Designing a nanobody against a nuclear transport factor 2 family protein

A loop proline, ringed by aromatic side chains from the starting nanobody, marks the site on this target, a nuclear transport factor 2 family protein from Paracoccaceae. Nothing here is measured: every structure and outcome is a computed prediction.

Target sequence: MQYSEVIAQMKRRADCLLRGDLDNLVKEYVFPFPVDLLSTRLVVCNPEDGRAMLDLQRKSLIERGVTTLHPEVTAIDLPRTGRLRIWVDWHEMAPTQDAVRVSSAVYYCSVHGGQLKFEMINYVRLSMPEMQPQFAALALSA

Starting nanobody: DVQLQESGGGLVQAGGSLRLSCAASGSLSDFLLVGWWRQAPGKEREFVARIDSDGSTSLADSVKGRFTISIDSAENTLALQMNRLKPEDTAVYYCFAFDGWHYWGQGTQVTVSS

The two are predicted to dock like this:
Amino acid sequence: MQYSEVIAQMKRRADCLLRGDLDNLVKEYVFPFPVDLLSTRLVVCNPEDGRAMLDLQRKSLIERGVTTLHPEVTAIDLPRTGRLRIWVDWHEMAPTQDAVRVSSAVYYCSVHGGQLKFEMINYVRLSMPEMQPQFAALALSA
Amino acid sequence: DVQLQESGGGLVQAGGSLRLSCAASGSLSDFLLVGWWRQAPGKEREFVARIDSDGSTSLADSVKGRFTISIDSAENTLALQMNRLKPEDTAVYYCFAFDGWHYWGQGTQVTVSS
Repeated sequence: MQYSEVIAQMKRRADCLLRGDLDNLVKEYVFPFPVDLLSTRLVVCNPEDGRAMLDLQRKSLIERGVTTLHPEVTAIDLPRTGRLRIWVDWHEMAPTQDAVRVSSAVYYCSVHGGQLKFEMINYVRLSMPEMQPQFAALALSA
Repeated sequence: DVQLQESGGGLVQAGGSLRLSCAASGSLSDFLLVGWWRQAPGKEREFVARIDSDGSTSLADSVKGRFTISIDSAENTLALQMNRLKPEDTAVYYCFAFDGWHYWGQGTQVTVSS
């Protein structure tokens, strides 16, 4: 998978998130889906909880006036055939705010039938660390 | 690549017990989580039980009080003790391990007859 194709997919995922097309986002996850939020690991075991987590993320972004999520892909690692790690800095663009907030994530991915699937996300920097308990509560409800 | 092999499935009457085992090609202590999922005909694969890297365990509500998950360190096997089995527990049971990527066994059939 080419670097430009990864960037395009991350942009499409950002647009889907803000638009609320969450079912198409969840289909790209492989369950169980671990999410590391700094030092906390949450295991999302089913698509319904994955959708709820995405919806909480979406509502938080909209409430803060975010209109665009810009992905900066800073690295791609190919540890073995069909497996990728993707480092992304997510820049939150809100016209009503002076400063751009950034989240940094490492995506663990696989290619199945020519499609990129996400097996884990490790957030190494959160734009809203104060929301971490709410995300954790949603994932643990599984 | 990690290989997982389940054993212990079979046919059992309702109220009976079975013990599933999963042998792994690598040390089970090296994974971020290990566990059991199951899939009944016409249904999606569903969570049954897991052990996280800190040793904590989690079970699905439908099996709490009936199923126990454990690791036998001497044998390097993951076990699922299933008691008071119900016809609703009929499924293919899959061993699962995770180190950042997913590893699944081939599955073992459990059939609970009324």

Residues are numbered sequentially along each chain, not by an antibody scheme. The proline is target Pro32, and the binder reaches the surrounding surface with its framework and its loops, CDR1, CDR2 and CDR3. Each trial makes its swaps in the current lead, the best binder so far, beginning with the starting design.

1. L32D and F98M replace binder Leu32 in CDR1, which rests against target Arg41, and Phe98 in CDR3, which contacts target Pro34 and Met120. How does the result compare with the current lead? It is predicted to bind worse, and both swaps are dropped. No reliable pose emerges. Lost hydrophobic packing is a plausible cause, but neither swap can be singled out.

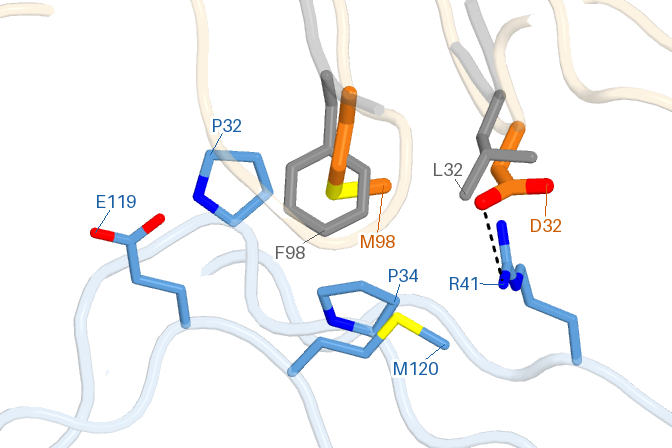
L32D and F98M near target Pro32, Pro34, Arg41, Glu119 and Met120, with old side chains gray, new ones orange and target residues blue. Each close-up shows one of several predicted models, with close polar atoms joined by dashes; only those that persist from model to model count as bonds in the text.

2. Binder Gly100 in CDR3 only grazes target Tyr108, Glu119 and Met120. Does G100P raise binding? It doesn't; predicted binding falls sharply, and glycine stays. The variant cannot be placed with confidence. Proline adds bulk and restricts the backbone, so it may prevent a loop shape that glycine allows.

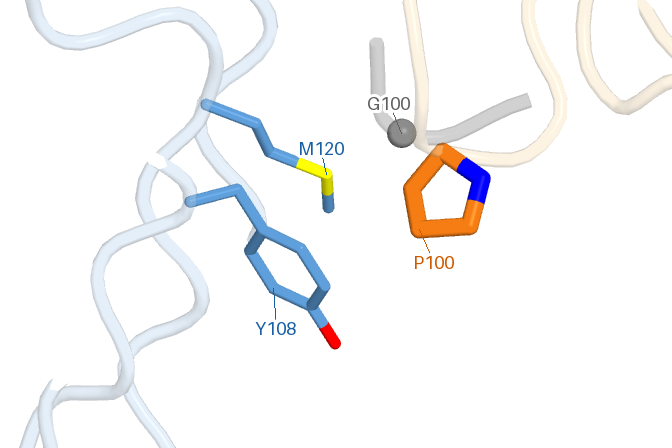
G100P beside target Tyr108 and Met120.

3. Binder Tyr103 in CDR3 lies against target Arg83 and hydrogen-bonds to it. Is Y103K worth making? Probably not; binding is predicted to fall, so tyrosine remains. The new pose is uncertain, but lysine likely suffers from giving up the ring and bringing a positive charge toward an arginine.

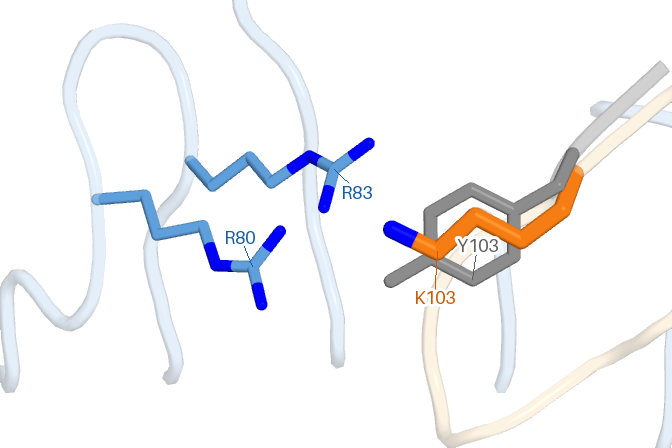
Y103K with target Arg80 and Arg83.

4. Binder Phe96 in CDR3 leans on target Pro32. Following F96G, how does the binder compare with the current lead? It is predicted to bind better and becomes the current lead. Gly96 makes no lasting contact with the target, so contacts do not explain the gain. Removing the ring may relieve crowding among nearby binder side chains.

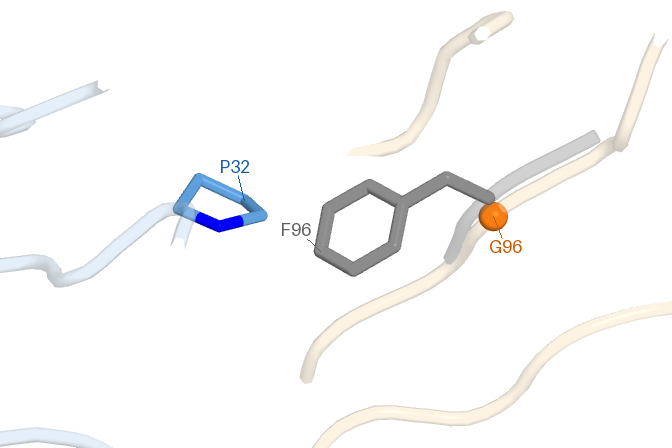
F96G next to target Pro32.

5. Binder His102 in CDR3 nestles against target Val30, Pro32 and Glu119, hydrogen-bonding to Glu119 and the Pro32 backbone. Does H102S raise binding? It doesn't; the computed loss is large, and the swap is discarded. There is no dependable pose to inspect. Serine is probably too short to reproduce the ring's combination of packing and hydrogen bonding.

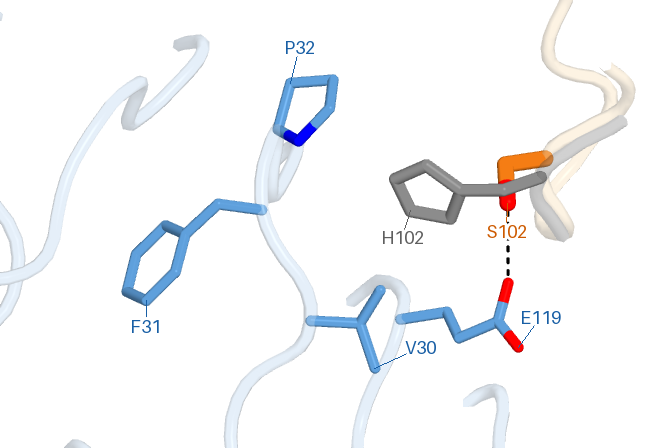
H102S among target Val30, Phe31, Pro32 and Glu119.

6. In the current lead, binder Leu32 touches target Met120 as well as Arg41. Is L32W worth it? Probably not; weaker binding is expected, and leucine stays. Trp32 keeps both partners and also reaches target Pro34, so lost contacts are not the explanation. The large ring may fit awkwardly despite touching more of the target.

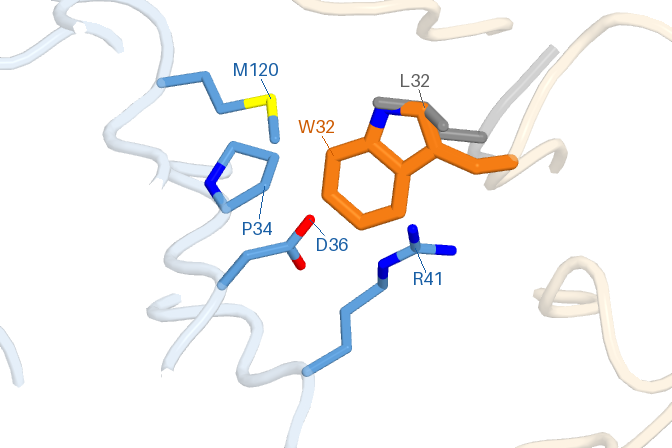
L32W with target Pro34, Asp36, Arg41 and Met120.

7. W101Y and H102Y change adjacent CDR3 residues. Binder Trp101 sits among target Pro79, Arg83, Arg85, Tyr108 and Glu119 and hydrogen-bonds to the Cys109 backbone, while binder His102 holds target Val30, Pro32 and Glu119. How does this variant compare with the current lead? It is predicted to bind far worse and is set aside. Its placement is unresolved. Aromatic character alone seems insufficient, perhaps because tyrosine positions its polar group differently, though each swap's share is unknown.

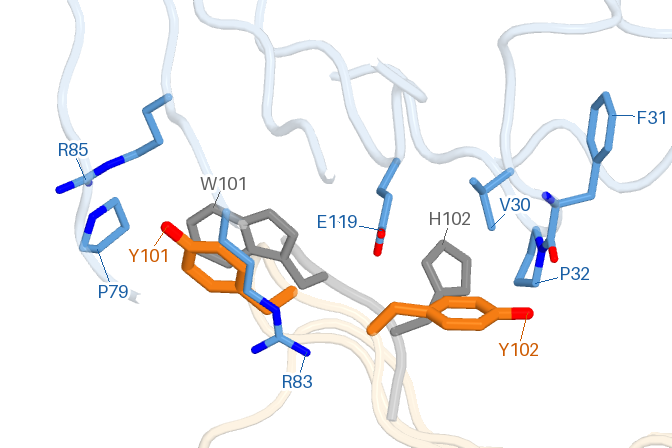
W101Y and H102Y, overlaid on the earlier design's pose, with target Val30, Pro32, Pro79, Arg83, Arg85 and Glu119.

8. W101I and H102Q replace the same binder pair, the tryptophan bonded to target Cys109 and the histidine bonded to target Pro32 and Glu119. Do they raise binding? They don't; modelled binding drops steeply, and neither is kept. No trustworthy pose results. Isoleucine cannot donate a side-chain hydrogen bond and glutamine lacks a ring, and either shortfall could contribute.

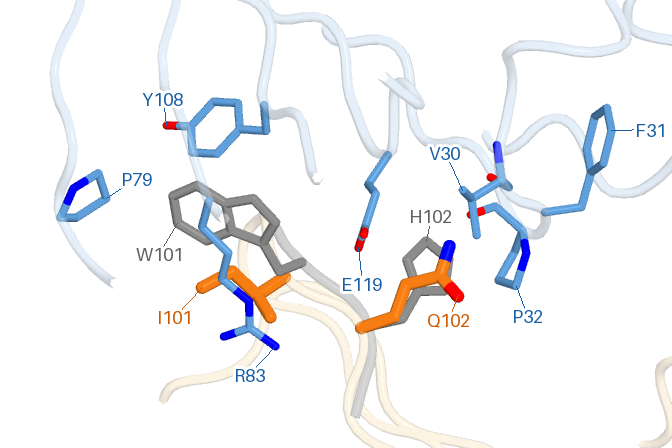
W101I and H102Q, overlaid on the earlier design's pose, with target Val30, Pro32, Pro79, Arg83, Tyr108 and Glu119.

9. L32A shortens the CDR1 leucine that lies against target Arg41 and Met120. Is it worth making? Probably not; binding is predicted to fall, and the current lead stands. Ala32 loses Met120 and merely brushes Arg41. With tryptophan also disfavored, the position seems to suit a medium-sized hydrophobic side chain.

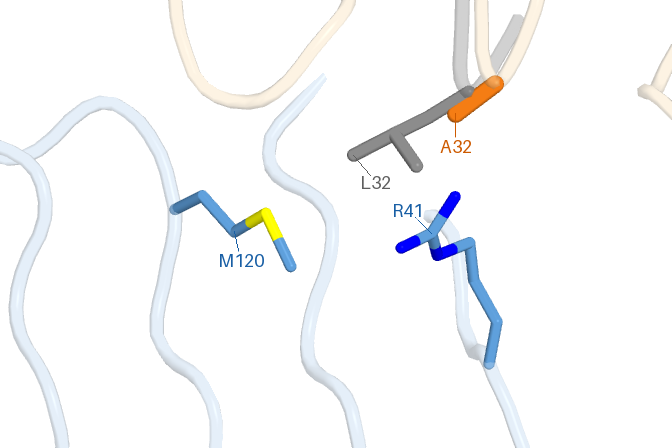
L32A beside target Arg41 and Met120.

10. L33Q and S58G alter binder Leu33 in CDR1, which contacts target Val43, and binder Ser58 in CDR2, which has no regular target partner. How does the binder now compare with the current lead? Its computed binding is worse, so both swaps are dropped. Neither Gln33 nor Gly58 holds a target contact. Losing the hydrophobic contact with Val43 may be responsible, though glycine could also loosen CDR2.

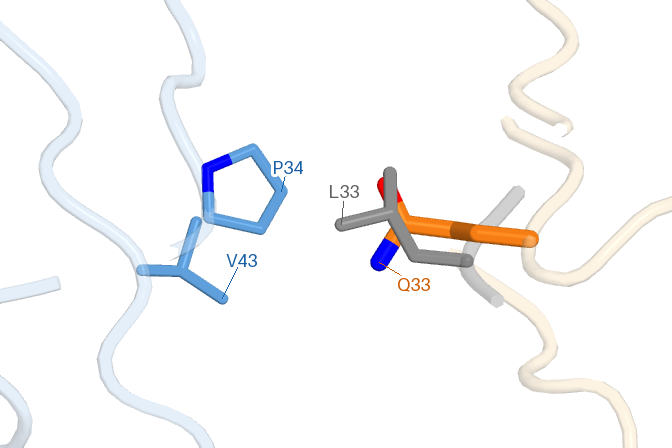
L33Q near target Pro34 and Val43.

11. L33R changes only the binder leucine resting on target Val43. Does it raise binding? It doesn't; a large drop is predicted, and Leu33 stays. The variant has no well-defined pose. A long, charged side chain probably suits this nonpolar patch poorly, consistent with glutamine's loss of contact there.

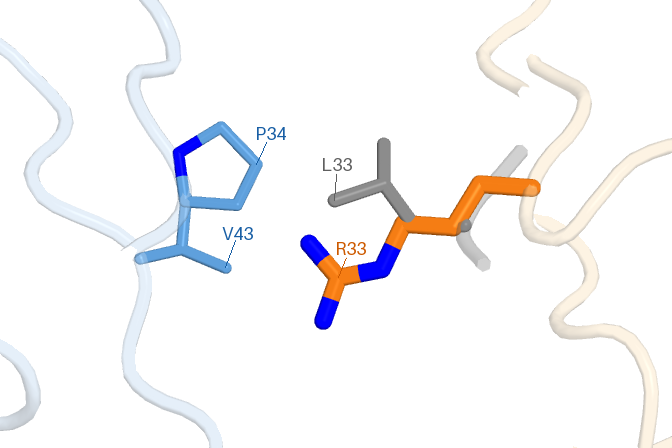
L33R near target Pro34 and Val43.

12. Binder Leu59 in CDR2 has no persistent contact with the target. Is L59W worth it? Not for binding; little or no change is expected, and the swap is not carried forward. Trp59 finds no steady partner either, presumably because it lies outside the interface.

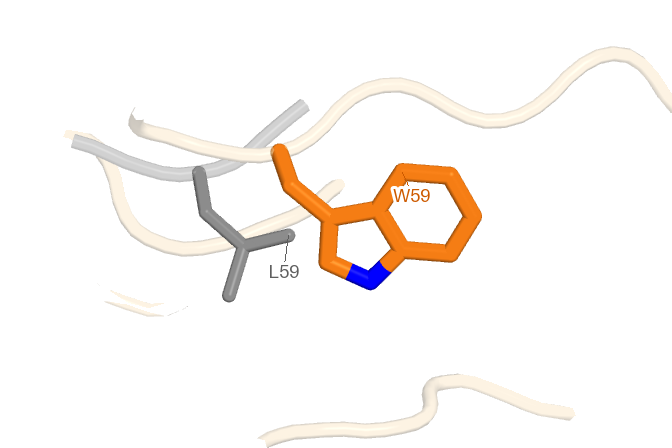
L59W, with no target residue close enough to be drawn.

13. L32E and G100W replace binder Leu32, which meets target Arg41 and Met120, and binder Gly100, which skims target Tyr108, Glu119 and Met120. How does the result compare with the current lead? It is predicted to bind far worse and is discarded. With the pose uncertain, nothing shows glutamate pairing with Arg41. Earlier single swaps suggest that both positions resist change, so either could account for the loss.

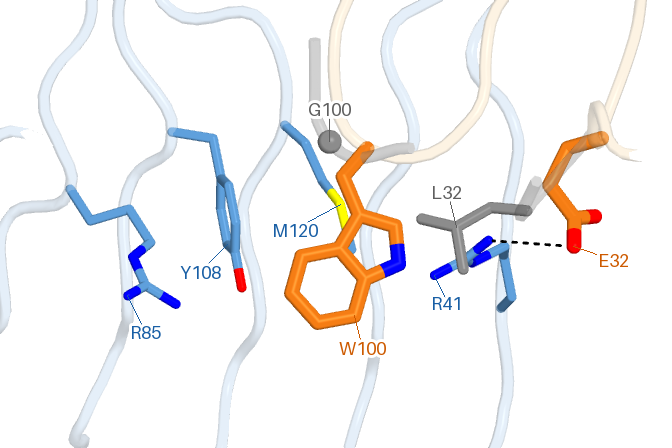
L32E and G100W with target Arg41, Arg85, Tyr108 and Met120.

14. R50A and Y103R replace binder Arg50 in CDR2, which lies on target Val43, and binder Tyr103, the hydrogen-bonding partner of target Arg83. Do they raise binding? They don't; predicted binding is much lower, and neither is retained. The complex cannot be modelled reliably. Arg103 may repel Arg83, as suspected for lysine, and Ala50 may be too small to reach Val43, but these effects cannot be separated.

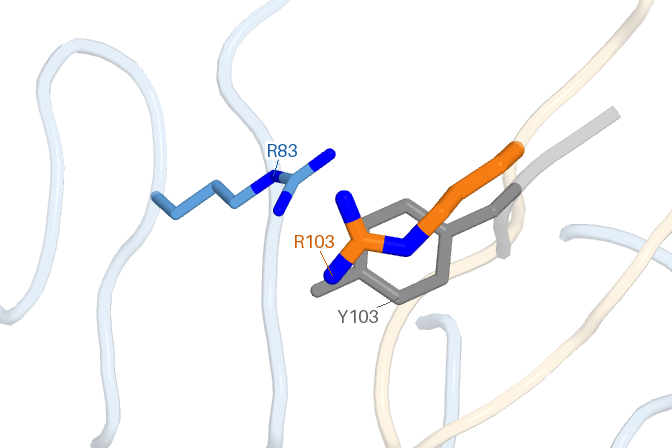
Y103R beside target Arg83.

15. In the current lead, which carries Gly96, binder Phe98 no longer touches the target consistently. Is F98Y worth making? Probably not; binding is predicted to fall heavily, and the swap is dropped. No convincing pose is available to explain so large an effect. The added hydroxyl may land in a tight, nonpolar space.

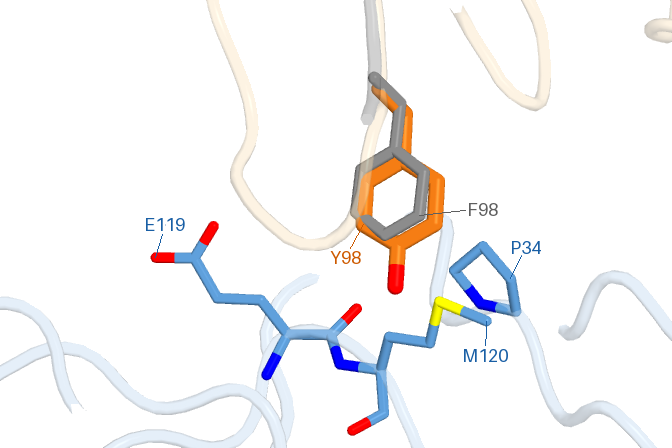
F98Y, overlaid on the earlier design's pose, with target Pro34, Glu119 and Met120.

16. R50F and F98I replace binder Arg50, resting on target Val43, and binder Phe98, still without a steady partner. How does this binder compare with the current lead? It is predicted to bind far better, and both swaps are carried forward. Phe50 covers target Val43 and Cys45, and Ile98 meets target Pro34. Elsewhere, binder Phe47 regains target Cys45, binder Asp52 forms a salt bridge with target Arg41, and binder Trp101 adds target Leu84. An uncharged ring at 50 and a smaller, branched side chain at 98 may let the nonpolar surfaces settle together, though the credit belongs to the pair.

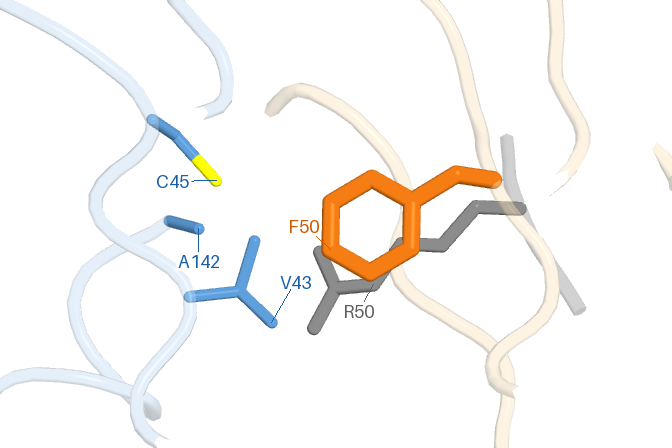
R50F with target Val43, Cys45 and Ala142.

17. G96F returns phenylalanine to the CDR3 position where glycine has no sustained target contact. Does it raise binding? It is predicted to, and the variant becomes the current lead. Phe96 again leans on target Pro32, as does binder Trp104, while binder Leu33 gains target Pro34. Since removing this ring helps in trial 4, its value appears to depend on its surroundings. It may have more room alongside Phe50 and Ile98.

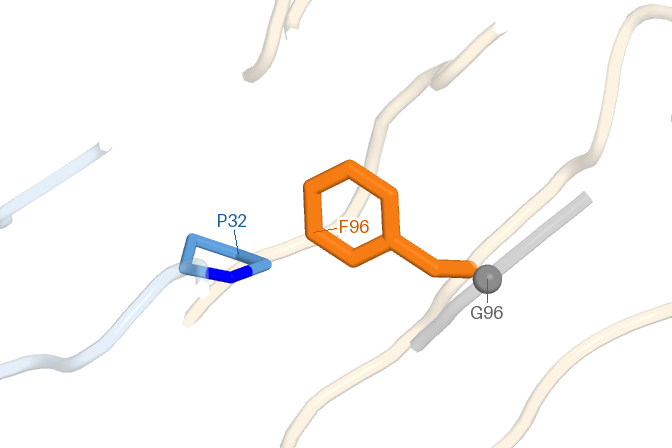
G96F next to target Pro32.

The best design overall comes from trial 17: DVQLQESGGGLVQAGGSLRLSCAASGSLSDFLLVGWWRQAPGKEREFVAFIDSDGSTSLADSVKGRFTISIDSAENTLALQMNRLKPEDTAVYYCFAIDGWHYWGQGTQVTVSS

It differs from the start only by R50F and F98I, because the swaps at position 96 cancel. It is predicted to bind far better than the starting nanobody, and its interface is modelled with confidence.

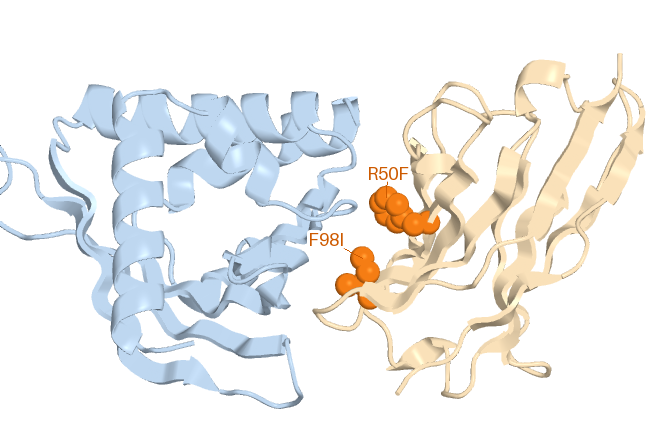
The whole final complex, with the target pale blue, the binder pale orange and the side chains changed by R50F and F98I as orange spheres.

The predictions favor a binder whose CDR3 combines ring packing with hydrogen bonds. Trp101 reaches the target's Cys109 backbone, His102 links target Pro32 and Glu119, and Tyr103 engages target Arg83. The case for histidine and tyrosine rests on single swaps, whereas that for tryptophan rests on its contacts and on paired swaps. Glycine is favored just before them, at position 100.

They also favor well-fitted hydrophobic side chains across the rest of the site: binder Leu32 against target Arg41 and Met120, Leu33 and Phe50 against target Val43, and Ile98 against target Pro32 and Pro34. In that setting, binder Phe96 usefully covers target Pro32. Framework Trp37, Phe47 and Trp104 complete the packing around target Pro32 and Cys45, while binder Asp52 and Ser53 give target Arg41 polar partners.

The predictions argue against positive charge at binder positions 33 and 103, a much larger or smaller side chain at 32, proline at 100, serine at 102 and, at least alongside Gly96, tyrosine at 98. They also suggest revisiting position 96 whenever its neighbors change.